A nanobody against an SRPBCC family protein

The surface that this nanobody covered on its target, an SRPBCC family protein from Gammaproteobacteria, was a patch of short helices and neighbouring loops, with both greasy side chains and exposed backbone. Every structure and binding outcome here came from prediction, and none from measurement.

The target sequence was: MVTIEHAFLIPAEINNVFTYLANPANDAGWQLSCKHSELLDSTPRVGSKYEIGFSFIGREMSFKGEITHLVPNELYAFKVVEGPFHYTGTYRFKPHPEGTWIEWVFEAEPGSFFGVLPPALLEKM

The starting nanobody was: QVQLVESGGGLVQAGDSLRLSCAASGRTSIILQMAWFRQAPGKEREFVAAILEVLNIDYYADSVRGRFTISKDNAKNTVNLRMNSLKSEDTAIYYCAAAKKILLVSYYDKELYDYWGQGTQVTVSS

Folding the sequences together gives this model.
């Protein structure tokens, strides 16, 4: 299991930040390597399915995932079980005097991670 | 294609105010973030301010925070930069930039912006 952790501040009100980030349909707008994203539900909720595609160094990869946790302004988590490799992701949201503090954890299966750049490049988002 | 056209530059004295505008045209629906950069003679192009409406965020370089204000007029598809308390250090060519991605953290990185205007000169004399 490969685990990557990242934290950052978004200078915006926590309700706005959570509403935007805790929706896989929005991933193509802010994740630099994400080429398409679609929520297969009218609104995000636990159990909602989604489709998402990434391009890293000319390699196109498609995934299907599911929202596993959605606690307003606190926790957003998902699992990806269909695609070139399997992974989970977790966002924790905390109020901050200057906005919203986000703690992000990415976990992927060993051996399935070959040829995929670490999400540490997300700091360019 | 997206085209960006800056206006409002000129010669002013230190302490003056100036308002720059950037009009976007063409396929503007693909633009998710707009920003201002500037380039002084002999220096690299540097970040000034960016606006991200979907999260209601205005970003500023430390050197301009509190003096400059970025805003967007959606009816005119125009991004403005109001520059107050101008200093000689603010003398530069000011460039409007637009990105097809939301840059939550890397809003200051000129390499991540997809479209650029031709620039407008701002000169602040002592």
């Amino acid at each position: 299991m490969v685990t990557i952790e990242h934290a950052f501040l978004i200078p915006a009100e926590i309700n706005n930040v959570f509403t935007y980030l805790a929706n896989p349909a929005n991933d193509a707008g802010w994740q630099l390597s994400c080429k398409h994203s679609e929520l297969l539900d009218s609104t995000p909720r636990v159990g909602s399915k989604y489709e998402i595609g990434f391009s890293f160094i000319g390699r196109e990869m498609s995934f299907k995932g599911e929202i596993t946790h959605l606690v307003p302004n606190e926790l957003y988590a998902f699992k990806v079980v269909e695609g070139p490799f399997h992974y989970t992701g977790t966002y924790r949201f905390k109020p901050h005097p200057e906005g919203t503090w986000i703690e992000w954890v990415f976990e992927a299966e060993p051996g399935s991670f070959f040829g995929v750049l670490p999400p540490a490049l997300l700091e360019k988002m | 294609q997206v085209q960006l056209v800056e206006s409002g530059g000129g010669l002013v004295q230190a302490g003056d105010s100036l308002r720059l505008s950037c009009a976007a045209s063409g396929r503007t629906s693909i633009i998710l973030q707009m920003a201002w950069f500037r380039q002084a003679p002999g220096k690299e192009r540097e970040f000034v301010a960016a606006i991200l409406e979907v999260l209601n965020i205005d970003y500023y370089a430390d050197s301009v925070r509190g003096r400059f204000t970025i805003s967007k007029d959606n009816a005119k598809n125009t991004v403005n930069l109001r520059m107050n308390s101008l200093k000689s250090e603010d003398t530069a060519i000011y460039y409007c930039a637009a990105a097809k991605k939301i840059l939550l953290v890397s809003y200051y990185d000129k390499e991540l912006y997809d479209y650029w205007g031709q620039g407008t000169q701002v000169t602040v004399s002592s």

Residues were numbered sequentially along each chain, without an antibody numbering scheme. At the start, the nanobody's CDR1 touched target Gly29, and CDR2 lay over Pro11, Ala12, Asn16 and Tyr20. CDR3 reached Tyr20, the stretch from Ala28 to Cys34, and the end of the target chain. Each design made one substitution in the parent, meaning the best nanobody so far.

The first design carried L52V, in CDR2, and was predicted to outbind the parent by a wide margin. Neither leucine nor valine made steady contact with the target, although binder Lys101 gained packing against target Gly29. The smaller side chain may have let the loops settle differently, but the contacts left so large a gain unexplained. This design became the parent.

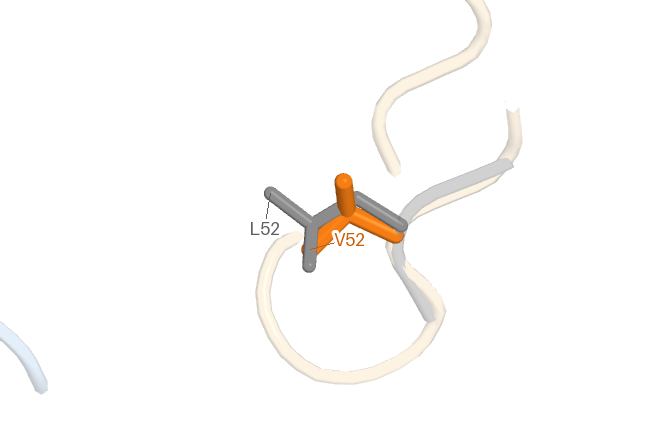
L52V is shown with no target residue near enough to draw; in the close-ups, the old side chain is gray, the new one orange and the target blue. Here and below, any dashes link polar atoms that lie close in one sampled model; the text goes by what most predictions agree on, which may be fewer bonds.

After V105E, in CDR3, the modelled interface was plausibly more stable. Valine had rested against target Met125. Glutamate instead lay against His6 and Phe8 on a target strand and formed a hydrogen bond with His6. Its carboxylate could pair with the histidine while its carbon stem packed, which probably accounted for the gain. The parent now carried L52V+V105E.

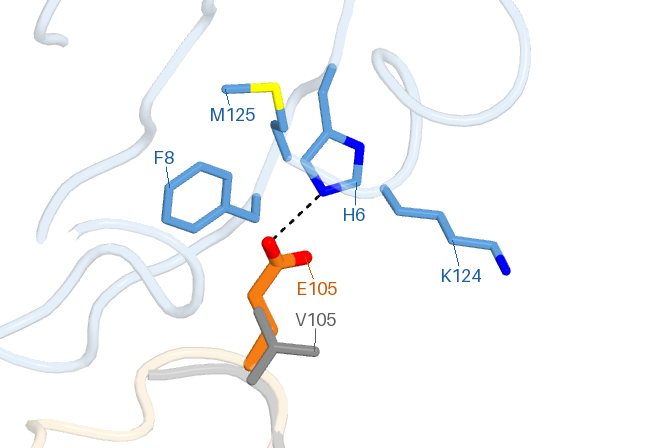
V105E is shown with target His6, Phe8, Lys124 and Met125.

In the presence of I57V, in CDR2, predicted binding appeared unaffected. Valine covered target Pro11 and Ala12 as isoleucine had, so the extra carbon seemed dispensable. Elsewhere, binder Leu104 gained contact with target Leu21, and binder Leu55 lost Asn16. The parent kept isoleucine.

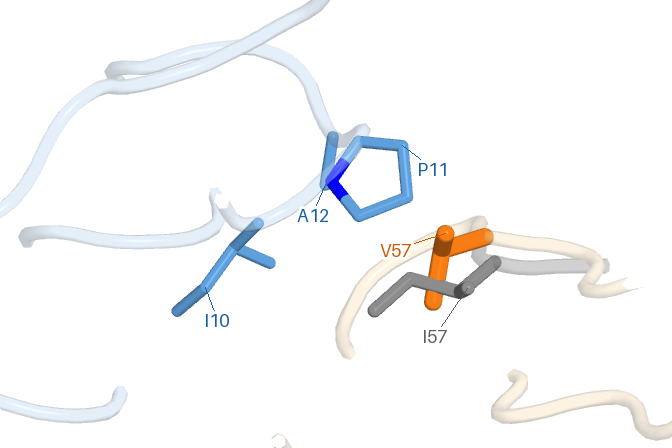
I57V is shown with target Ile10, Pro11 and Ala12.

For I102L, in CDR3, the computed fit was likely worse than the parent's. Both isomers packed against target Tyr20 and Trp30 and made a backbone-to-backbone hydrogen bond with Gly29. However, binder Leu104 lost its contact with target Ile10. Moving the branch along the side chain may have disturbed this nearby part of the loop, and Ile102 stayed.

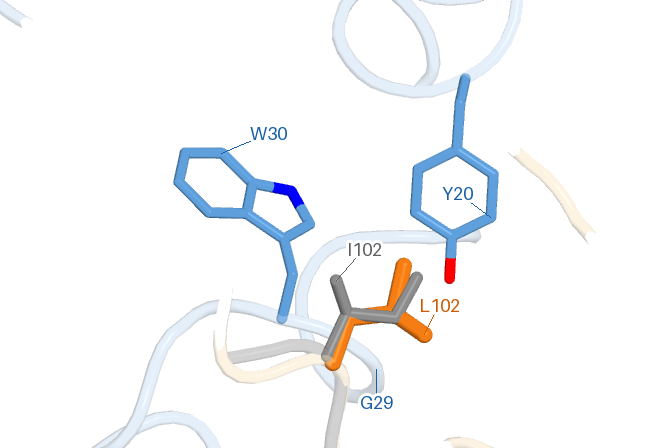
I102L is shown with target Tyr20, Gly29 and Trp30.

The nanobody with L104T, also in CDR3, was predicted to fall far short of the parent. Leucine had reached both Ile10 and Trp30 of the target. Threonine kept Ile10 and hydrogen-bonded to the backbone of Met125, but lost Trp30, while binder Glu105 stopped packing against His6. A short polar side chain was apparently a poor exchange for hydrophobic bulk, even with a new hydrogen bond.

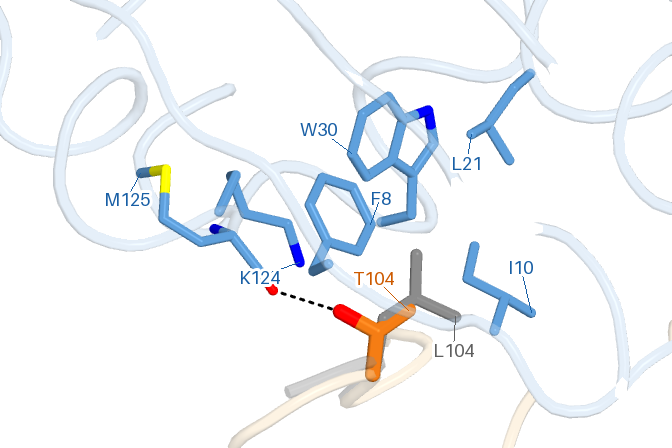
L104T is shown with target Phe8, Ile10, Leu21, Trp30, Lys124 and Met125.

After E105T, the modelled interface was plausibly less stable. Threonine touched target Phe8 and Met125 but gave up both the packing and the hydrogen bond with His6, and binder Leu55 lost Asn16. Like the original valine, threonine was probably too short to engage the histidine, so glutamate remained.

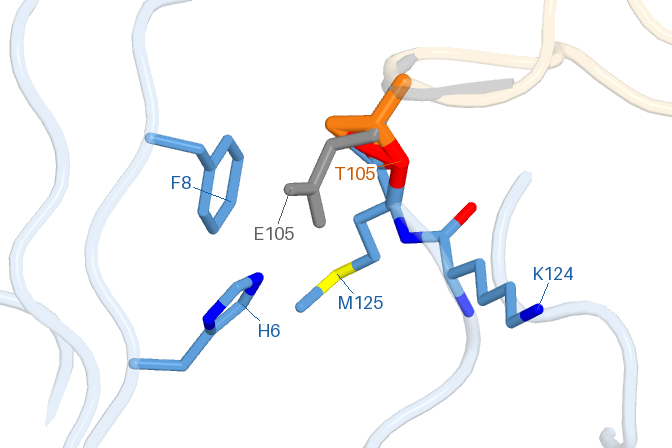
E105T is shown with target His6, Phe8, Lys124 and Met125.

With L32Q, in CDR1, predicted binding appeared unchanged. Leucine had lain against target Gly29, whereas glutamine only grazed Tyr20, and binder Leu55 again lost Asn16. Neither lost contact seemed to contribute much. The parent stayed as it was.

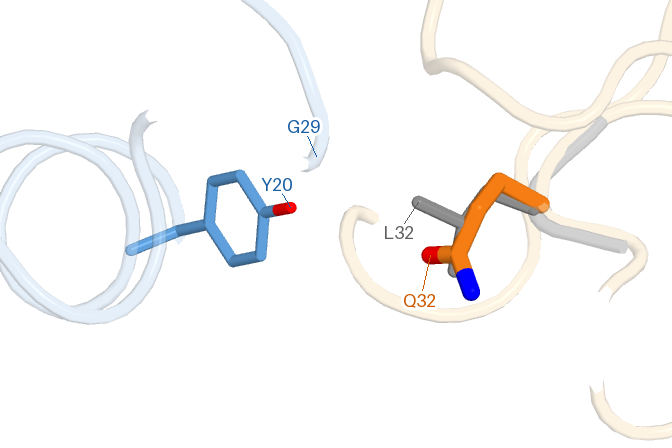
L32Q is shown with target Tyr20 and Gly29.

For V54I, in CDR2, the computed fit was likely equal to the parent's. Both side chains rested on target Tyr20. The added carbon found no new partner, and valine was retained.

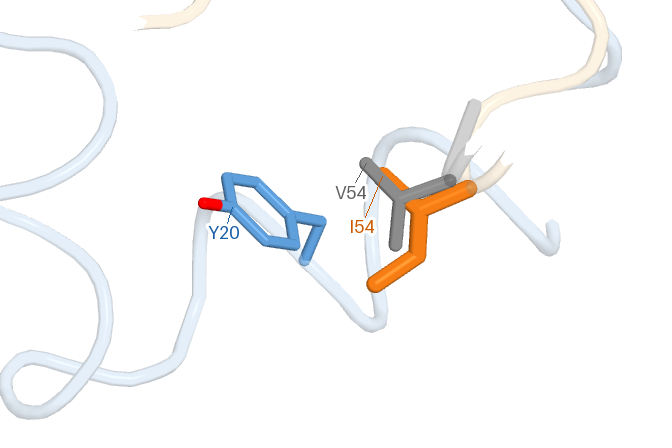
V54I is shown with target Tyr20.

The nanobody with I57E was expected to underperform the parent badly. Isoleucine had covered target Pro11 and Ala12; glutamate kept only Ala12 and hydrogen-bonded to the backbone of Glu13. Binder Leu55 traded its packing on Asn16 and Tyr20 for Ala12 and a backbone hydrogen bond to Asn16. Binder Tyr59 gained a hydrogen bond to the backbone of Pro11, while binder Glu105 lost its bond to His6. Placing a charge on this nonpolar spot seemed to shift the interface, and the new hydrogen bonds did not compensate.

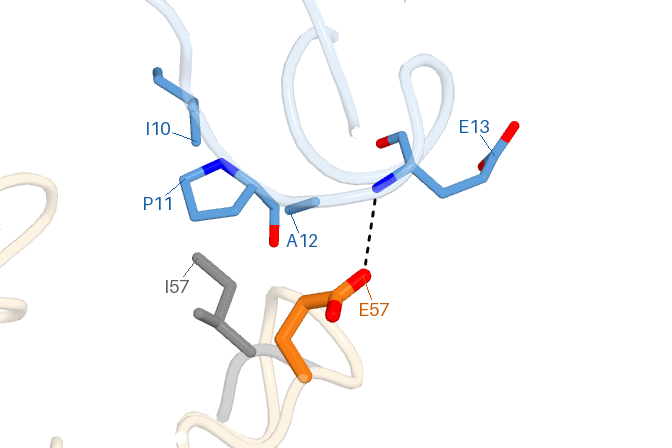
I57E is shown with target Ile10, Pro11, Ala12 and Glu13.

After L104I, the modelled interface was plausibly as stable as before. Isoleucine preserved leucine's contacts with target Ile10 and Trp30 and added Phe8. A hydrophobic side chain of the same size apparently served equally well, and the extra contact brought no clear benefit. Leucine stayed in the parent.

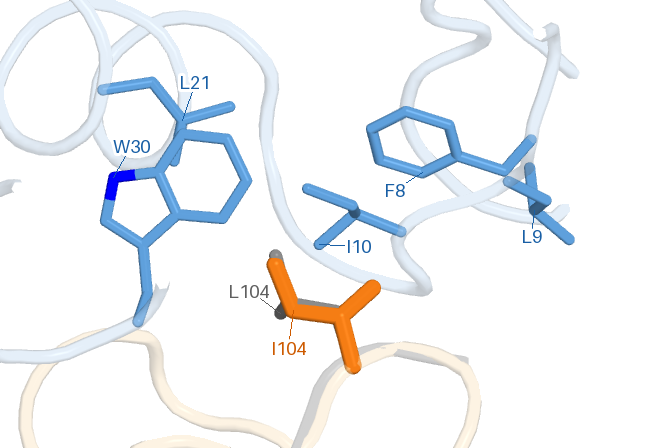
L104I is shown with target Phe8, Leu9, Ile10, Leu21 and Trp30.

In the presence of L32N, predicted binding appeared unaffected. Asparagine only brushed target Gly29, where leucine had packed, and binder Leu55 lost Asn16. As with glutamine, a polar residue was tolerated here without improving on the parent.

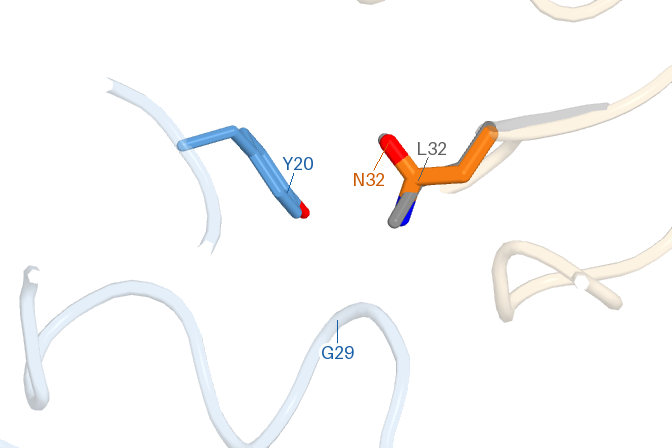
L32N is shown with target Tyr20 and Gly29.

For L104F, the computed fit was likely better than the parent's. Phenylalanine kept target Ile10 and Trp30 and also reached Phe8 and Leu21. The larger ring probably filled this hydrophobic pocket between strand, helix and loop more completely than leucine could. The parent became L52V+L104F+V105E.

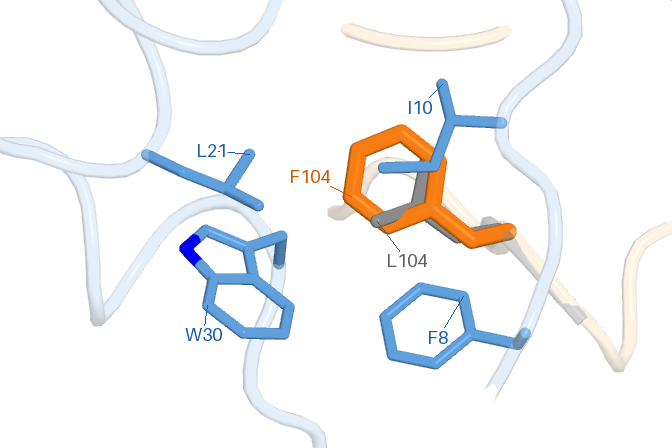
L104F is shown with target Phe8, Ile10, Leu21 and Trp30.

The next design put L32Q into this new parent and was predicted to match it. This time glutamine packed against target Gly29 as leucine had, and binder Lys101 gained contact with Trp30. Position 32 thus seemed permissive in both backgrounds, and leucine was kept.

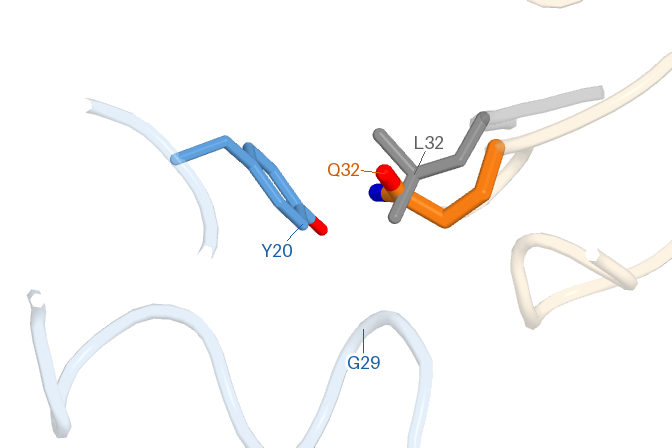
L32Q is shown in the new parent with target Tyr20 and Gly29.

After F104V, the modelled interface was plausibly far less stable. Valine held on to target Phe8 and Ile10 but lost Leu21 and Trp30. Since valine is nonpolar and similar in shape to threonine, the result suggested that greasiness alone was insufficient: the side chain also had to reach across the pocket.

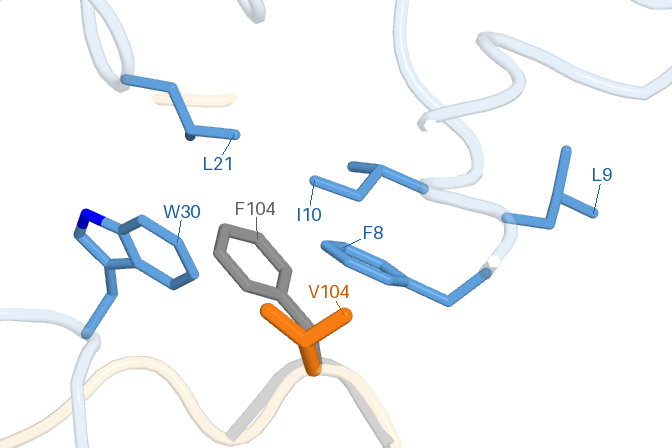
F104V is shown with target Phe8, Leu9, Ile10, Leu21 and Trp30.

With F104Y, predicted binding appeared greatly diminished. Tyrosine retained target Phe8, Ile10 and Trp30 but lost Leu21, and its hydroxyl gained no hydrogen bond to the target. Leucine and isoleucine had managed without Leu21, so the likelier cost was fitting a polar tip into nonpolar surroundings. Phenylalanine remained.

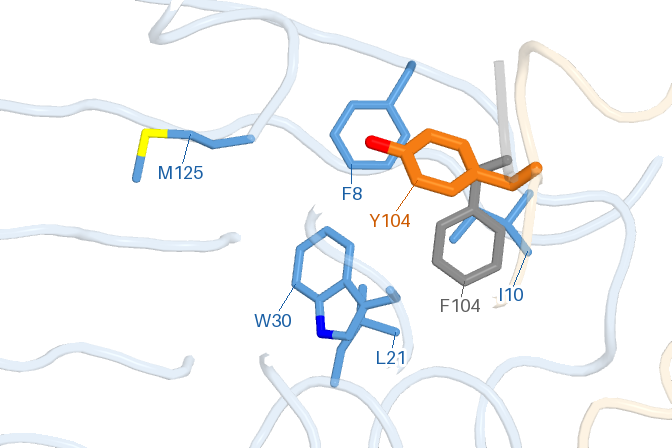
F104Y is shown with target Phe8, Ile10, Leu21, Trp30 and Met125.

For E105Y, the computed fit was likely worse than the parent's. Tyrosine packed against target Phe8 but lost all of glutamate's interactions with His6, and binder Phe104 lost its own contact with Phe8. The bulky ring may have competed with its neighbour. Like valine and threonine, it left His6 without a partner at this position.

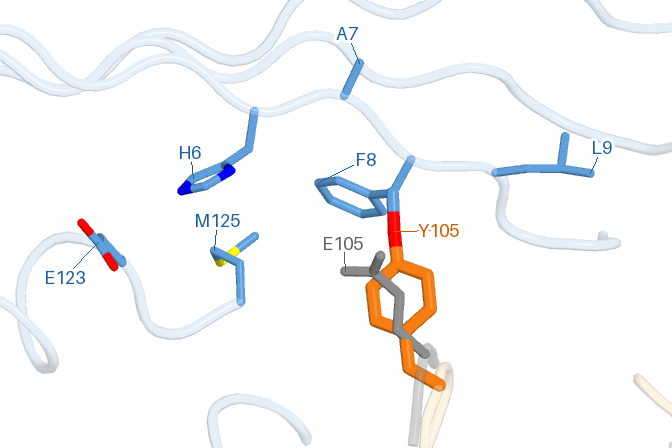
E105Y is shown with target His6, Ala7, Phe8, Leu9, Glu123 and Met125.

The best design overall was therefore L52V+L104F+V105E. It was predicted to bind far better than the starting nanobody, and its interface was modelled with confidence. Its CDR3 now engaged the target strand bearing His6, Phe8 and Ile10, while the starting contacts with target residues 123 to 125 and those of binder Leu112 had gone.

Its sequence was: QVQLVESGGGLVQAGDSLRLSCAASGRTSIILQMAWFRQAPGKEREFVAAIVEVLNIDYYADSVRGRFTISKDNAKNTVNLRMNSLKSEDTAIYYCAAAKKILFESYYDKELYDYWGQGTQVTVSS

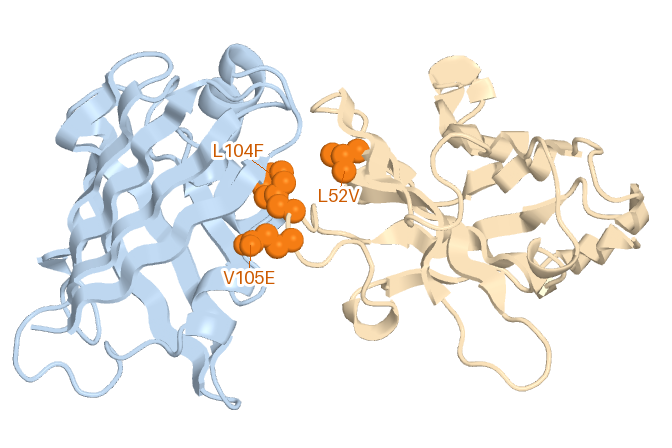
The final complex is shown with the target in pale blue, the nanobody in pale orange and the side chains that differ from the start as orange spheres.

For this target, the predictions favored a large, wholly nonpolar side chain at binder position 104, ideally phenylalanine, set among target Phe8, Ile10, Leu21 and Trp30. Beside it, they favored Glu105 bonded to target His6, and Ile102 against Tyr20 with its backbone paired to Gly29. Binder Lys101 hydrogen-bonded to the backbone of target Ala28, Gln31 and Cys34, though it was never varied. In CDR2, they favored valine over leucine at 52 despite its lack of contact, and accepted either valine or isoleucine at 54 and 57, over target Tyr20 and the Pro11–Ala12 loop respectively. Position 32 tolerated polar residues. The choices they argued against were short or hydroxyl-bearing side chains at 104, residues at 105 that abandoned His6, leucine at 102 and a negative charge at 57.